# Mutating a minibinder against TsaE

The target was the bacterial tRNA threonylcarbamoyladenosine biosynthesis protein TsaE.

Target sequence: MRTVETNSPEETWELAAELAGELETGTVMALHGDLGAGKTCFIQGFAAALGIDEPITSPTYTLIGEYEGRLPLHHIDLYRLSGPEEALGIGLEEYFDDHGITAIEWAERAEGILPDNLLHIEIRADEKTGTRTFRIYREGEDA

Starting binder sequence: MKSYEDLFEYEEYKRNWKEIEELMKEIIKIYEEKGLKMSFTAEEFLESMREQFFEASEQEREDQIFYLRQLLKRLR

Computed backbone of the complex, before any changes:
């Protein structure tokens, strides 16, 4: 497990760029945190590091944003889903292929169908200081 | 006017959104001029950012402005 603090969007983008250089195709990232914790900021930095120049927004209405950079990026937001049955219904498992990187917001809505190689990114923000704390670990990995 | 603080915060909120909207429109214009692909329409982009901005914290709004400025710099 790795813990990183950031104090600005610039620093969050630096962390995202580091991970984008380390991660392999087939990686599925689960982004955890309250609304406003910094999940979208992180994904925007991650996409920038992949050379994706089209605008990255939360795909809350469309559920899935698909982008082409150095690697394909699939940005998925499960906020509106009620649970795993709806996630299966939209074909979520098709994005666990090894041809790109998948970033999932609100992944708890798909509990039970996520892959064993899930990378967890937990984000907490201190509203008073603007500091964000990232905890990064693989599923089943002890710190 | 019921509260000067409420009116001031509302006017500041409107001004910040106007800046974001102007940034987004410029980004869309460059995409069109350069023939770059966008996975959604200009209206979809504007509406998505409006919804995010409306519910956003101050930190999230800072993130949004930072993002749009970075994107614009990369496009120019």
């Amino acid at each position: 497990m790795r813990t990183v603090e950031t104090n600005s969007p610039e620093e969050t983008w630096e962390l995202a760029a580091e991970l984008a250089g380390e991660l392999e195709t087939g990686t599925v990232m689960a982004l955890h945190g309250d609304l406003g914790a910094g999940k979208t900021c992180f994904i925007q930095g991650f996409a920038a590091a992949l050379g994706i120049d089209e605008p990255i927004t939360s795909p809350t209405y469309t559920l899935i944003g698909e982008y082409e950079g150095r690697l394909p990026l699939h940005h998925i937001d499960l906020y509106r889903l009620s649970g795993p049955e709806e996630a299966l219904g939209i074909g979520l498992e098709e994005y666990f292929d090894d041809h790109g990187i998948t970033a999932i917001e609100w992944a708890e809505r798909a509990e039970g169908i996520l892959p064993d190689n899930l990378l967890h990114i937990e984000i907490r923000a201190d509203e008073k200081t603007g500091t964000r704390t990232f905890r990064i670990y693989r599923e089943g990995e002890d710190a | 006017m019921k509260s000067y603080e409420d009116l001031f915060e509302y006017e500041e909120y409107k001004r910040n959104w106007k800046e974001i909207e102007e940034l987004m429109k410029e980004i869309i214009k460059i995409y069109e001029e350069k023939g770059l692909k966008m996975s959604f329409t200009a209206e979809e982009f504007l509406e998505s950012m409006r919804e995010q901005f409306f519910e956003a914290s101050e930190q999230e709004r800072e993130d949004q402005i930072f993002y749009l400025r970075q994107l614009l710099k990369r496009l120019r």

Every structure and every effect on binding described here came from computation, not experiment.

## Helix 3 and the target's Trp13 and Gly36

Glu62Arg+Tyr67Phe changed binder residues in helix 3. Glu62 had grazed the target's Pro9, while Tyr67 lay against its Trp13 and Gln44 and hydrogen-bonded to its Ile56 backbone. I'd call this mutant a predicted loser against the incumbent, the starting design. Arg62 found no steady partner. Phe67 packed more widely but lacked the hydroxyl for that bond, a plausible cost, though neither mutation was tested alone.

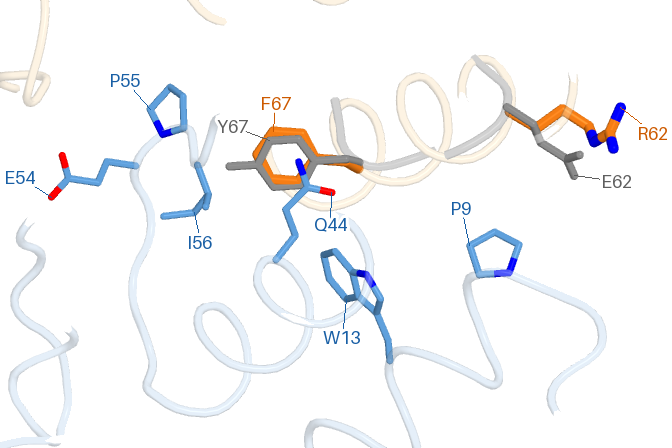
Glu62Arg+Tyr67Phe near the target's Pro9, Trp13 and Ile56, with old side chains gray, new ones orange and target residues blue. Only one of the repeated predictions is pictured each time, with dashes for its possible hydrogen bonds; the text counts only contacts that most of the models share.

Gln59Leu+Glu60Val replaced binder side chains that hydrogen-bonded to the backbone of the target's Gly130 and Gly36, respectively. This was a far weaker predicted hit than the incumbent. It could not be placed reliably, perhaps because hydrocarbon side chains cannot satisfy exposed backbone groups.

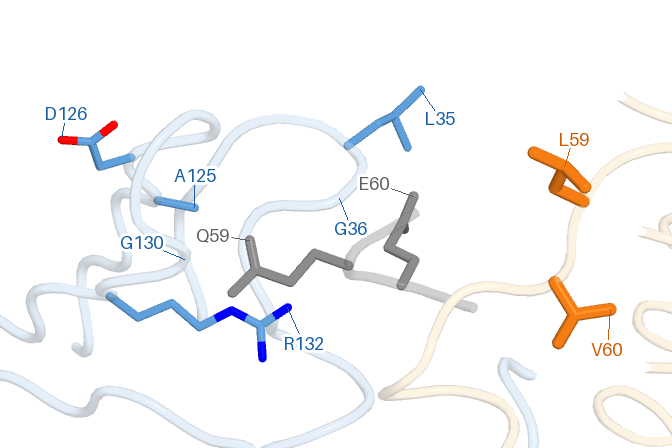
Gln59Leu+Glu60Val overlaid on the earlier pose, near the target's Gly36, Gly130 and Arg132.

In Asp63Asn+Phe66Arg+Arg74Ile, the outgoing Asp63 and Arg74 had formed salt bridges with the target's Arg132 and Asp53, and Phe66 had covered its Pro9, Glu10 and Trp13. Affinity was estimated to be lower than the incumbent's. The binding geometry was uncertain, and losing either the charge pairs or the ring could have been responsible.

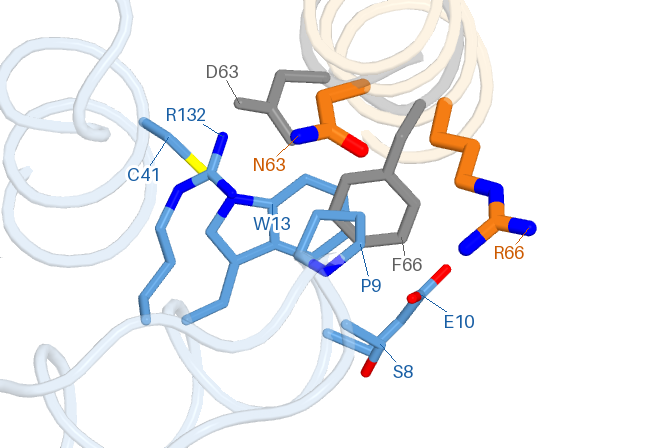
Asp63Asn and Phe66Arg near the target's Glu10, Trp13 and Arg132.

Phe66His changed only that ring over the target's Pro9, Glu10 and Trp13. I'd call it a predicted winner, and it became the incumbent. His66 kept the packing and added a hydrogen bond to Glu10, suggesting that a polar ring suited a patch combining an aromatic surface with an acid. Contacts shifted elsewhere too, with binder Met24 and Ile27 reaching the target's Pro55.

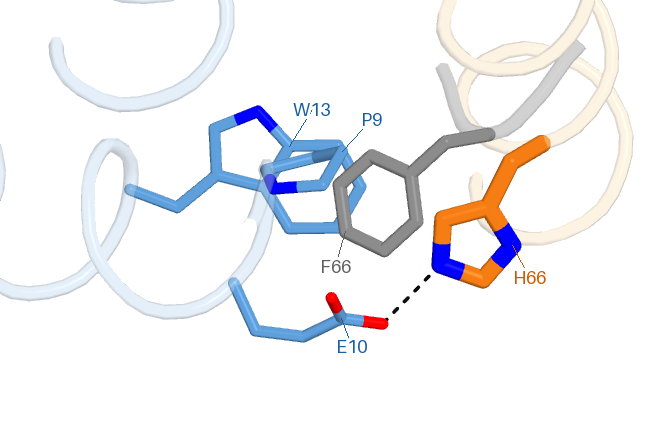
Phe66His beside the target's Pro9, Glu10 and Trp13.

## Around the target's Asp53–Thr60 loop

Gln52His+Glu60Ala+Leu71Ile altered a glutamine that skimmed the target's Thr57, Ser58 and Thr60, a glutamate against its Gly36, and a leucine spanning its Asp53 to Pro55. The result was a weaker predicted hit than the incumbent. His52 gained hydrogen bonds to the target's Thr60 and Asp77, but Ala60 scarcely reached Gly36 and Ile71 retained only Pro55. The lost packing may have outweighed the new bonds.

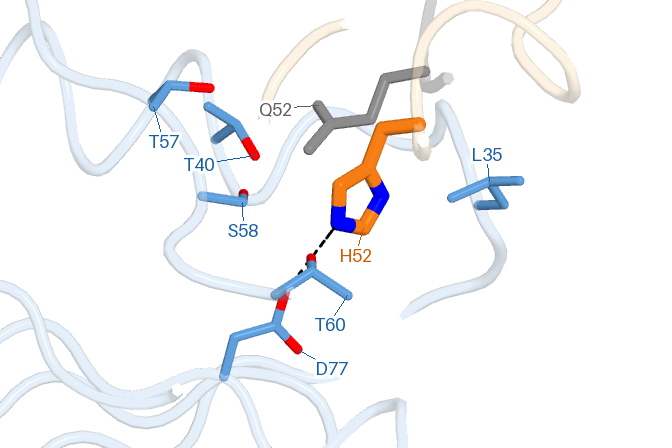
Gln52His near the target's Leu35, Thr60 and Asp77.

Ile27His+Tyr31Ile lay in binder helix 1, where Ile27 touched the target's Pro55 and Tyr31 packed against its Glu54 and bonded to that residue's backbone. Estimated affinity fell below the incumbent's. Both replacements kept their neighbors, but Ile31 could not hydrogen-bond, and polar His27 was possibly a poorer partner for proline.

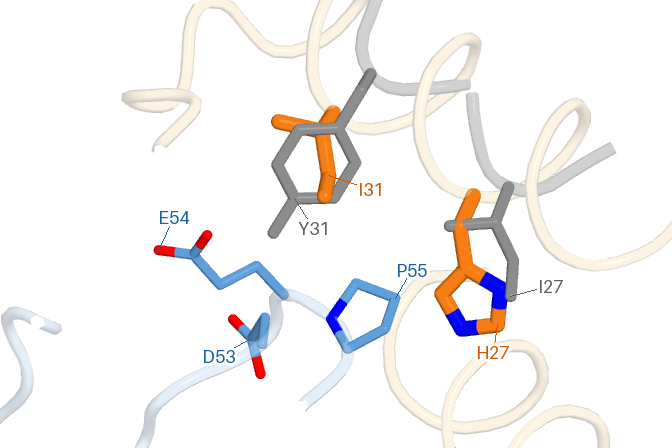
Ile27His+Tyr31Ile beside the target's Asp53, Glu54 and Pro55.

Met38Gln+Leu71Met exchanged binder residues that both rested on the target's Pro55, with Leu71 also touching Asp53 and Glu54. I'd call the pair a loser for predicted binding. Gln38 left Pro55 and only brushed Glu54, while Met71 lost Asp53. Thinner nonpolar cover over this loop was a likely cause.

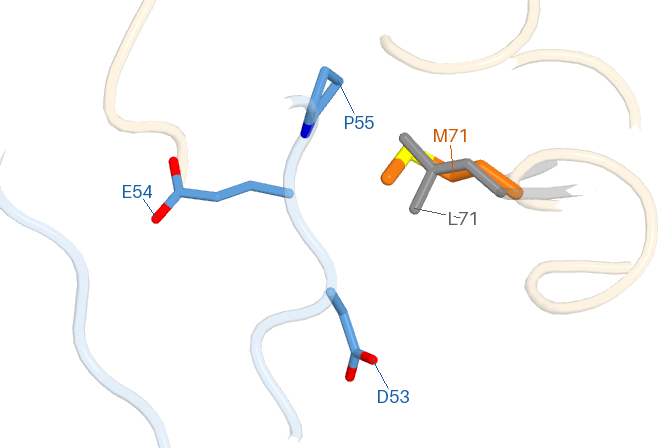
Leu71Met beside the target's Asp53, Glu54 and Pro55.

Leu75Phe enlarged a binder residue at the fringe of the target's Asp53. It gave a weaker predicted hit than the incumbent. Phe75 made equally little contact, and binder Arg74 gained a hydrogen bond to the target's Ile52 backbone, so the contacts did not explain the decline.

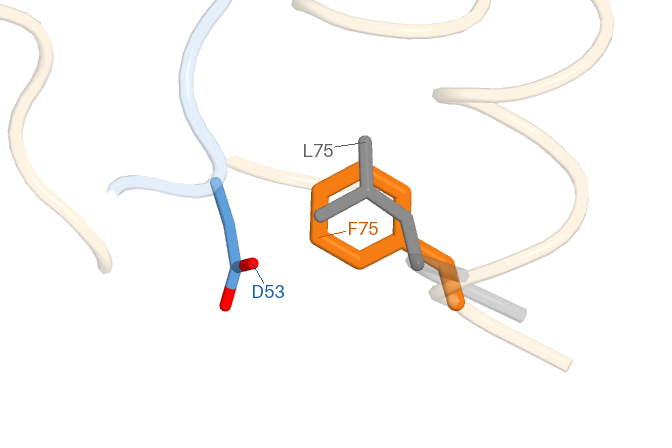
Leu75Phe near the target's Asp53.

## The target's Pro9, Glu10 and Trp13

His66Lys replaced the binder ring that packed on this patch and hydrogen-bonded to the target's Glu10. The mutant's affinity was estimated to be below the incumbent's. Lys66 formed a salt bridge with Glu10 and still touched Trp13, but lost Pro9. A flat ring apparently offered something that a flexible, charged chain could not.

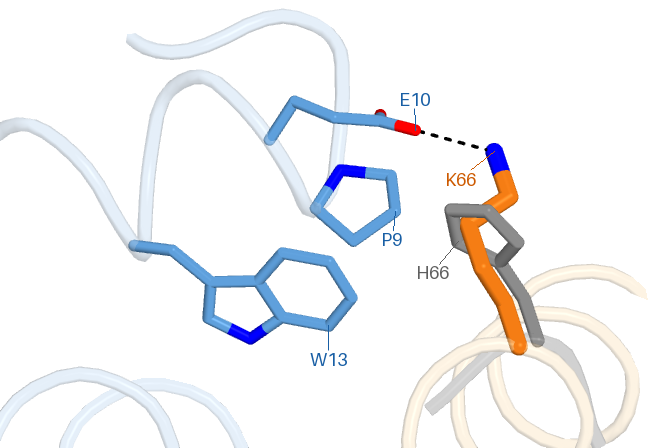
His66Lys beside the target's Pro9, Glu10 and Trp13.

## Helix 2 and its flanking regions

Phe45Leu+Ser48Met changed binder helix 2, where Phe45 covered the target's Pro55, Ile56 and Thr57 and Ser48 bonded to its Ser58 backbone. I'd call this a winner for predicted binding, and both mutations joined His66 in the incumbent. Leu45 kept only Pro55, but Met48 lay across Thr57 and Pro59, and binder Met49 and Gln52 also engaged Thr57. Spreading the packing along the loop may have helped, though neither mutation could be credited separately.

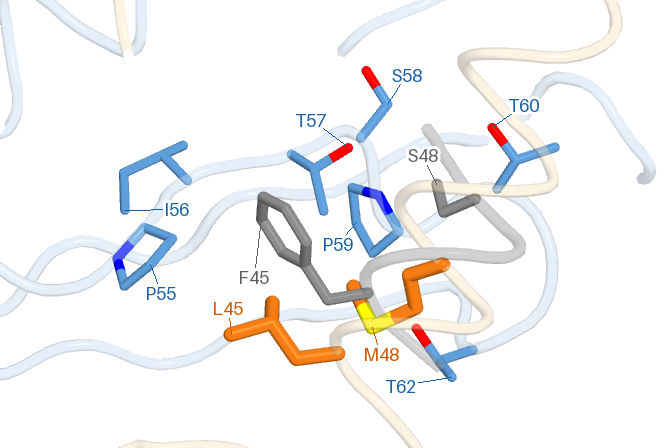
Phe45Leu+Ser48Met along the target's loop from Pro55 to Thr62.

Phe40Tyr added a hydroxyl to a binder loop residue resting on the target's Thr62 and Gly65. This was a weaker predicted hit than the incumbent. Tyr40 bonded to the target's Ile64 backbone and touched the target's Tyr67, but left its former partners. The new bond seemingly did not repay that displacement.

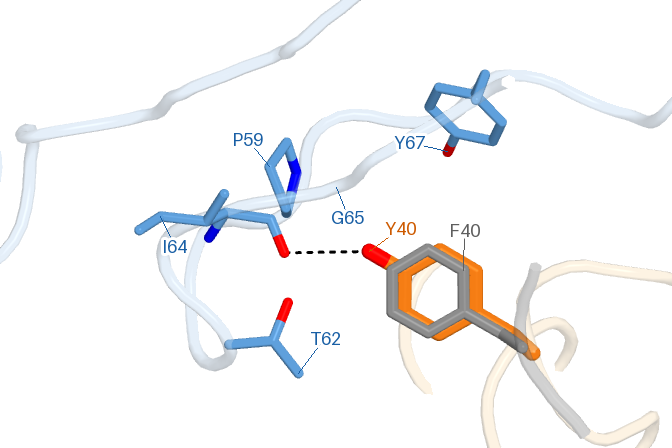
Phe40Tyr near the target's Thr62, Ile64, Gly65 and Tyr67.

Glu60Lys reversed the binder's charge beside the target's Gly36. Affinity was estimated to be lower than the incumbent's. Lys60 still touched Gly36, so packing did not account for the change. Backbone NH groups in this glycine-rich loop might favor a carboxylate, which would also fit the poorer mutants carrying valine or alanine here.

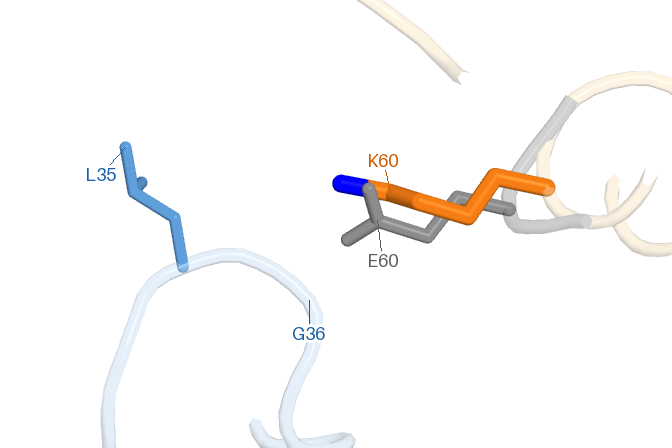
Glu60Lys beside the target's Leu35 and Gly36.

Met48His+Glu60Ser+Leu71His replaced the binder residues lying on the target's Thr57 and Pro59, on its Gly36, and on its Asp53 and Pro55, respectively. I'd call it a heavy loser for predicted binding. No dependable arrangement of the complex emerged. Removing nonpolar cover from both prolines along with the carboxylate may have disturbed too much at once.

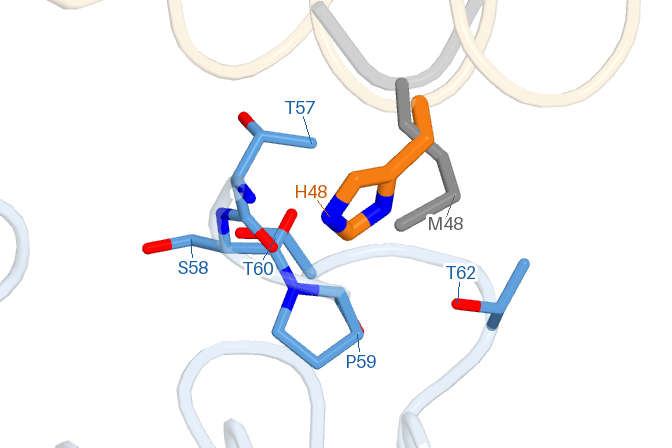
Met48His overlaid on the earlier pose, near the target's Thr57 and Pro59.

## Where the helices met the target's Asp53–Ile56

Leu75Tyr revisited the binder leucine that just reached the target's Asp53. It was a weaker predicted hit than the incumbent. Tyr75 packed against Asp53 and bonded to its backbone, while binder Tyr31 lost its contact there. Together with the phenylalanine result, this suggested that aromatic bulk suited position 75 poorly, even when it added a bond.

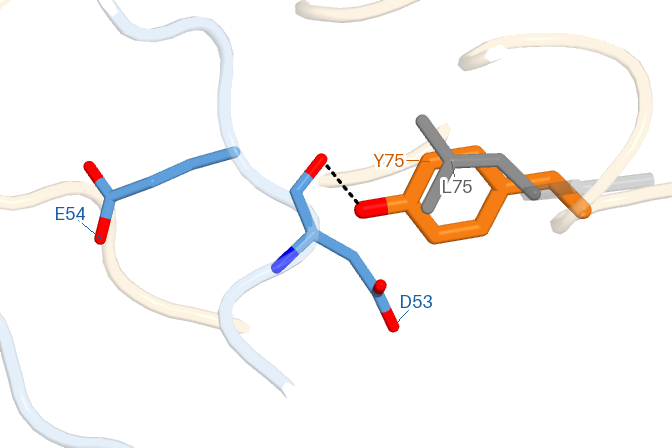
Leu75Tyr beside the target's Asp53 and Glu54.

Tyr67Arg removed the binder ring that lay against the target's Trp13 and Gln44 and bonded to its Ile56 backbone. Estimated affinity was far below the incumbent's, and the model gave no trustworthy placement. Arginine can donate hydrogen bonds, but probably could not reproduce a ring that both filled this space and positioned a hydroxyl.

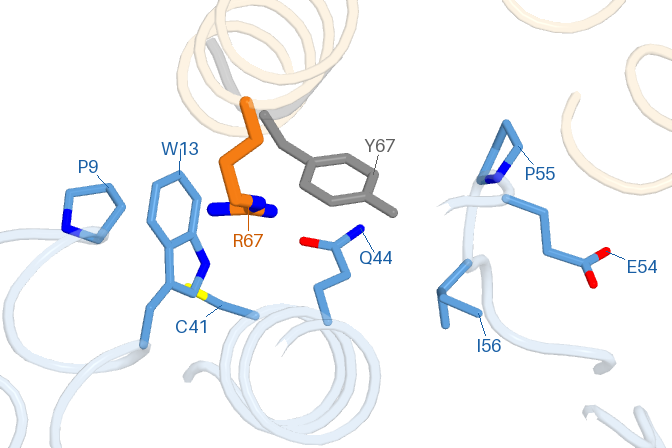
Tyr67Arg overlaid on the earlier pose, near the target's Trp13, Gln44 and Ile56.

Tyr31Asn+Met49Phe+His66Tyr touched all three binder helices. Tyr31 had contacted the target's Asp53 and Glu54, Met49 its Thr57, and His66 its Pro9, Glu10 and Trp13. I'd call this mutant a predicted winner, and it became the incumbent. Asn31 bonded to the Asp53 backbone, and Tyr66 kept the Glu10 bond and Trp13 packing while losing Pro9. Phe49 covered Pro55, Ile56 and Thr57, much as binder Phe45 once had. Restoring that aromatic cover may have helped, but the individual contributions remained unresolved.

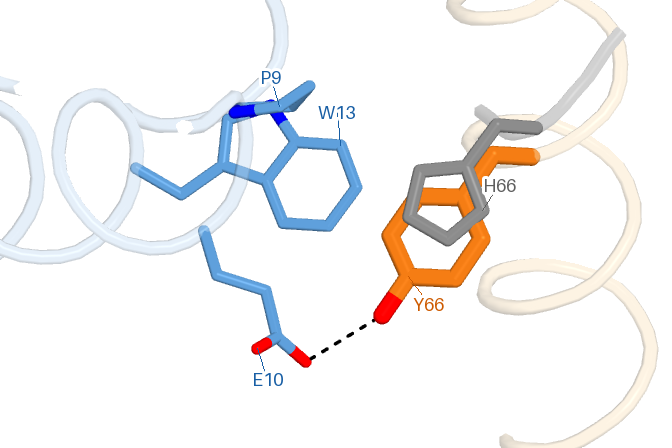
His66Tyr beside the target's Pro9, Glu10 and Trp13.

## The whole interface

The best design carried Tyr31Asn+Phe45Leu+Ser48Met+Met49Phe+Phe66Tyr. It was predicted to bind far better than the starting design, with a confidently modelled interface.

Final binder sequence: MKSYEDLFEYEEYKRNWKEIEELMKEIIKINEEKGLKMSFTAEELLEMFREQFFEASEQEREDQIYYLRQLLKRLR

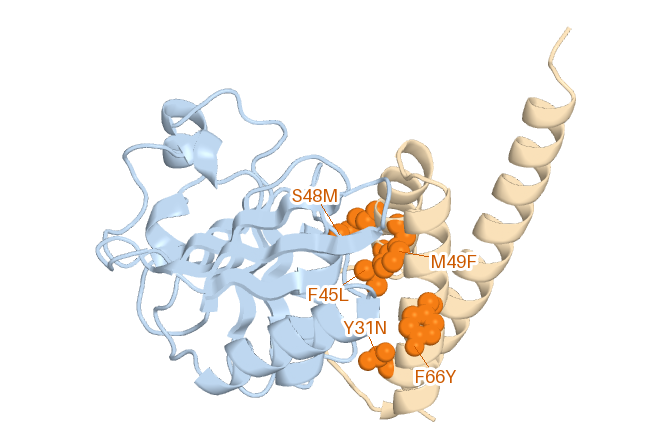
The final complex, with the target pale blue, the binder pale orange and side chains that differ from the start as orange spheres.

The predictions favored broad nonpolar cover over the target's Pro55–Pro59 stretch, supplied by binder Met24, Ile27, Met48, Phe49 and Leu71, with Phe40 on the neighboring strand. At the loop's acidic end, binder Asn31 and Ser39 provided hydrogen bonds to the target's Asp53 and Glu54.

Around the target's Trp13, the predictions favored rings able to hydrogen-bond: histidine or tyrosine at binder position 66 to reach the target's Glu10, and tyrosine at 67 to reach its Ile56 backbone. Glutamate was preferred at binder position 60, facing the target's Gly36.

They disfavored lysine at binder positions 60 and 66, arginine at 67, tyrosine at 40 and aromatic bulk at 75. A new hydrogen bond or salt bridge was often not enough to improve predicted binding when existing packing was lost along with it.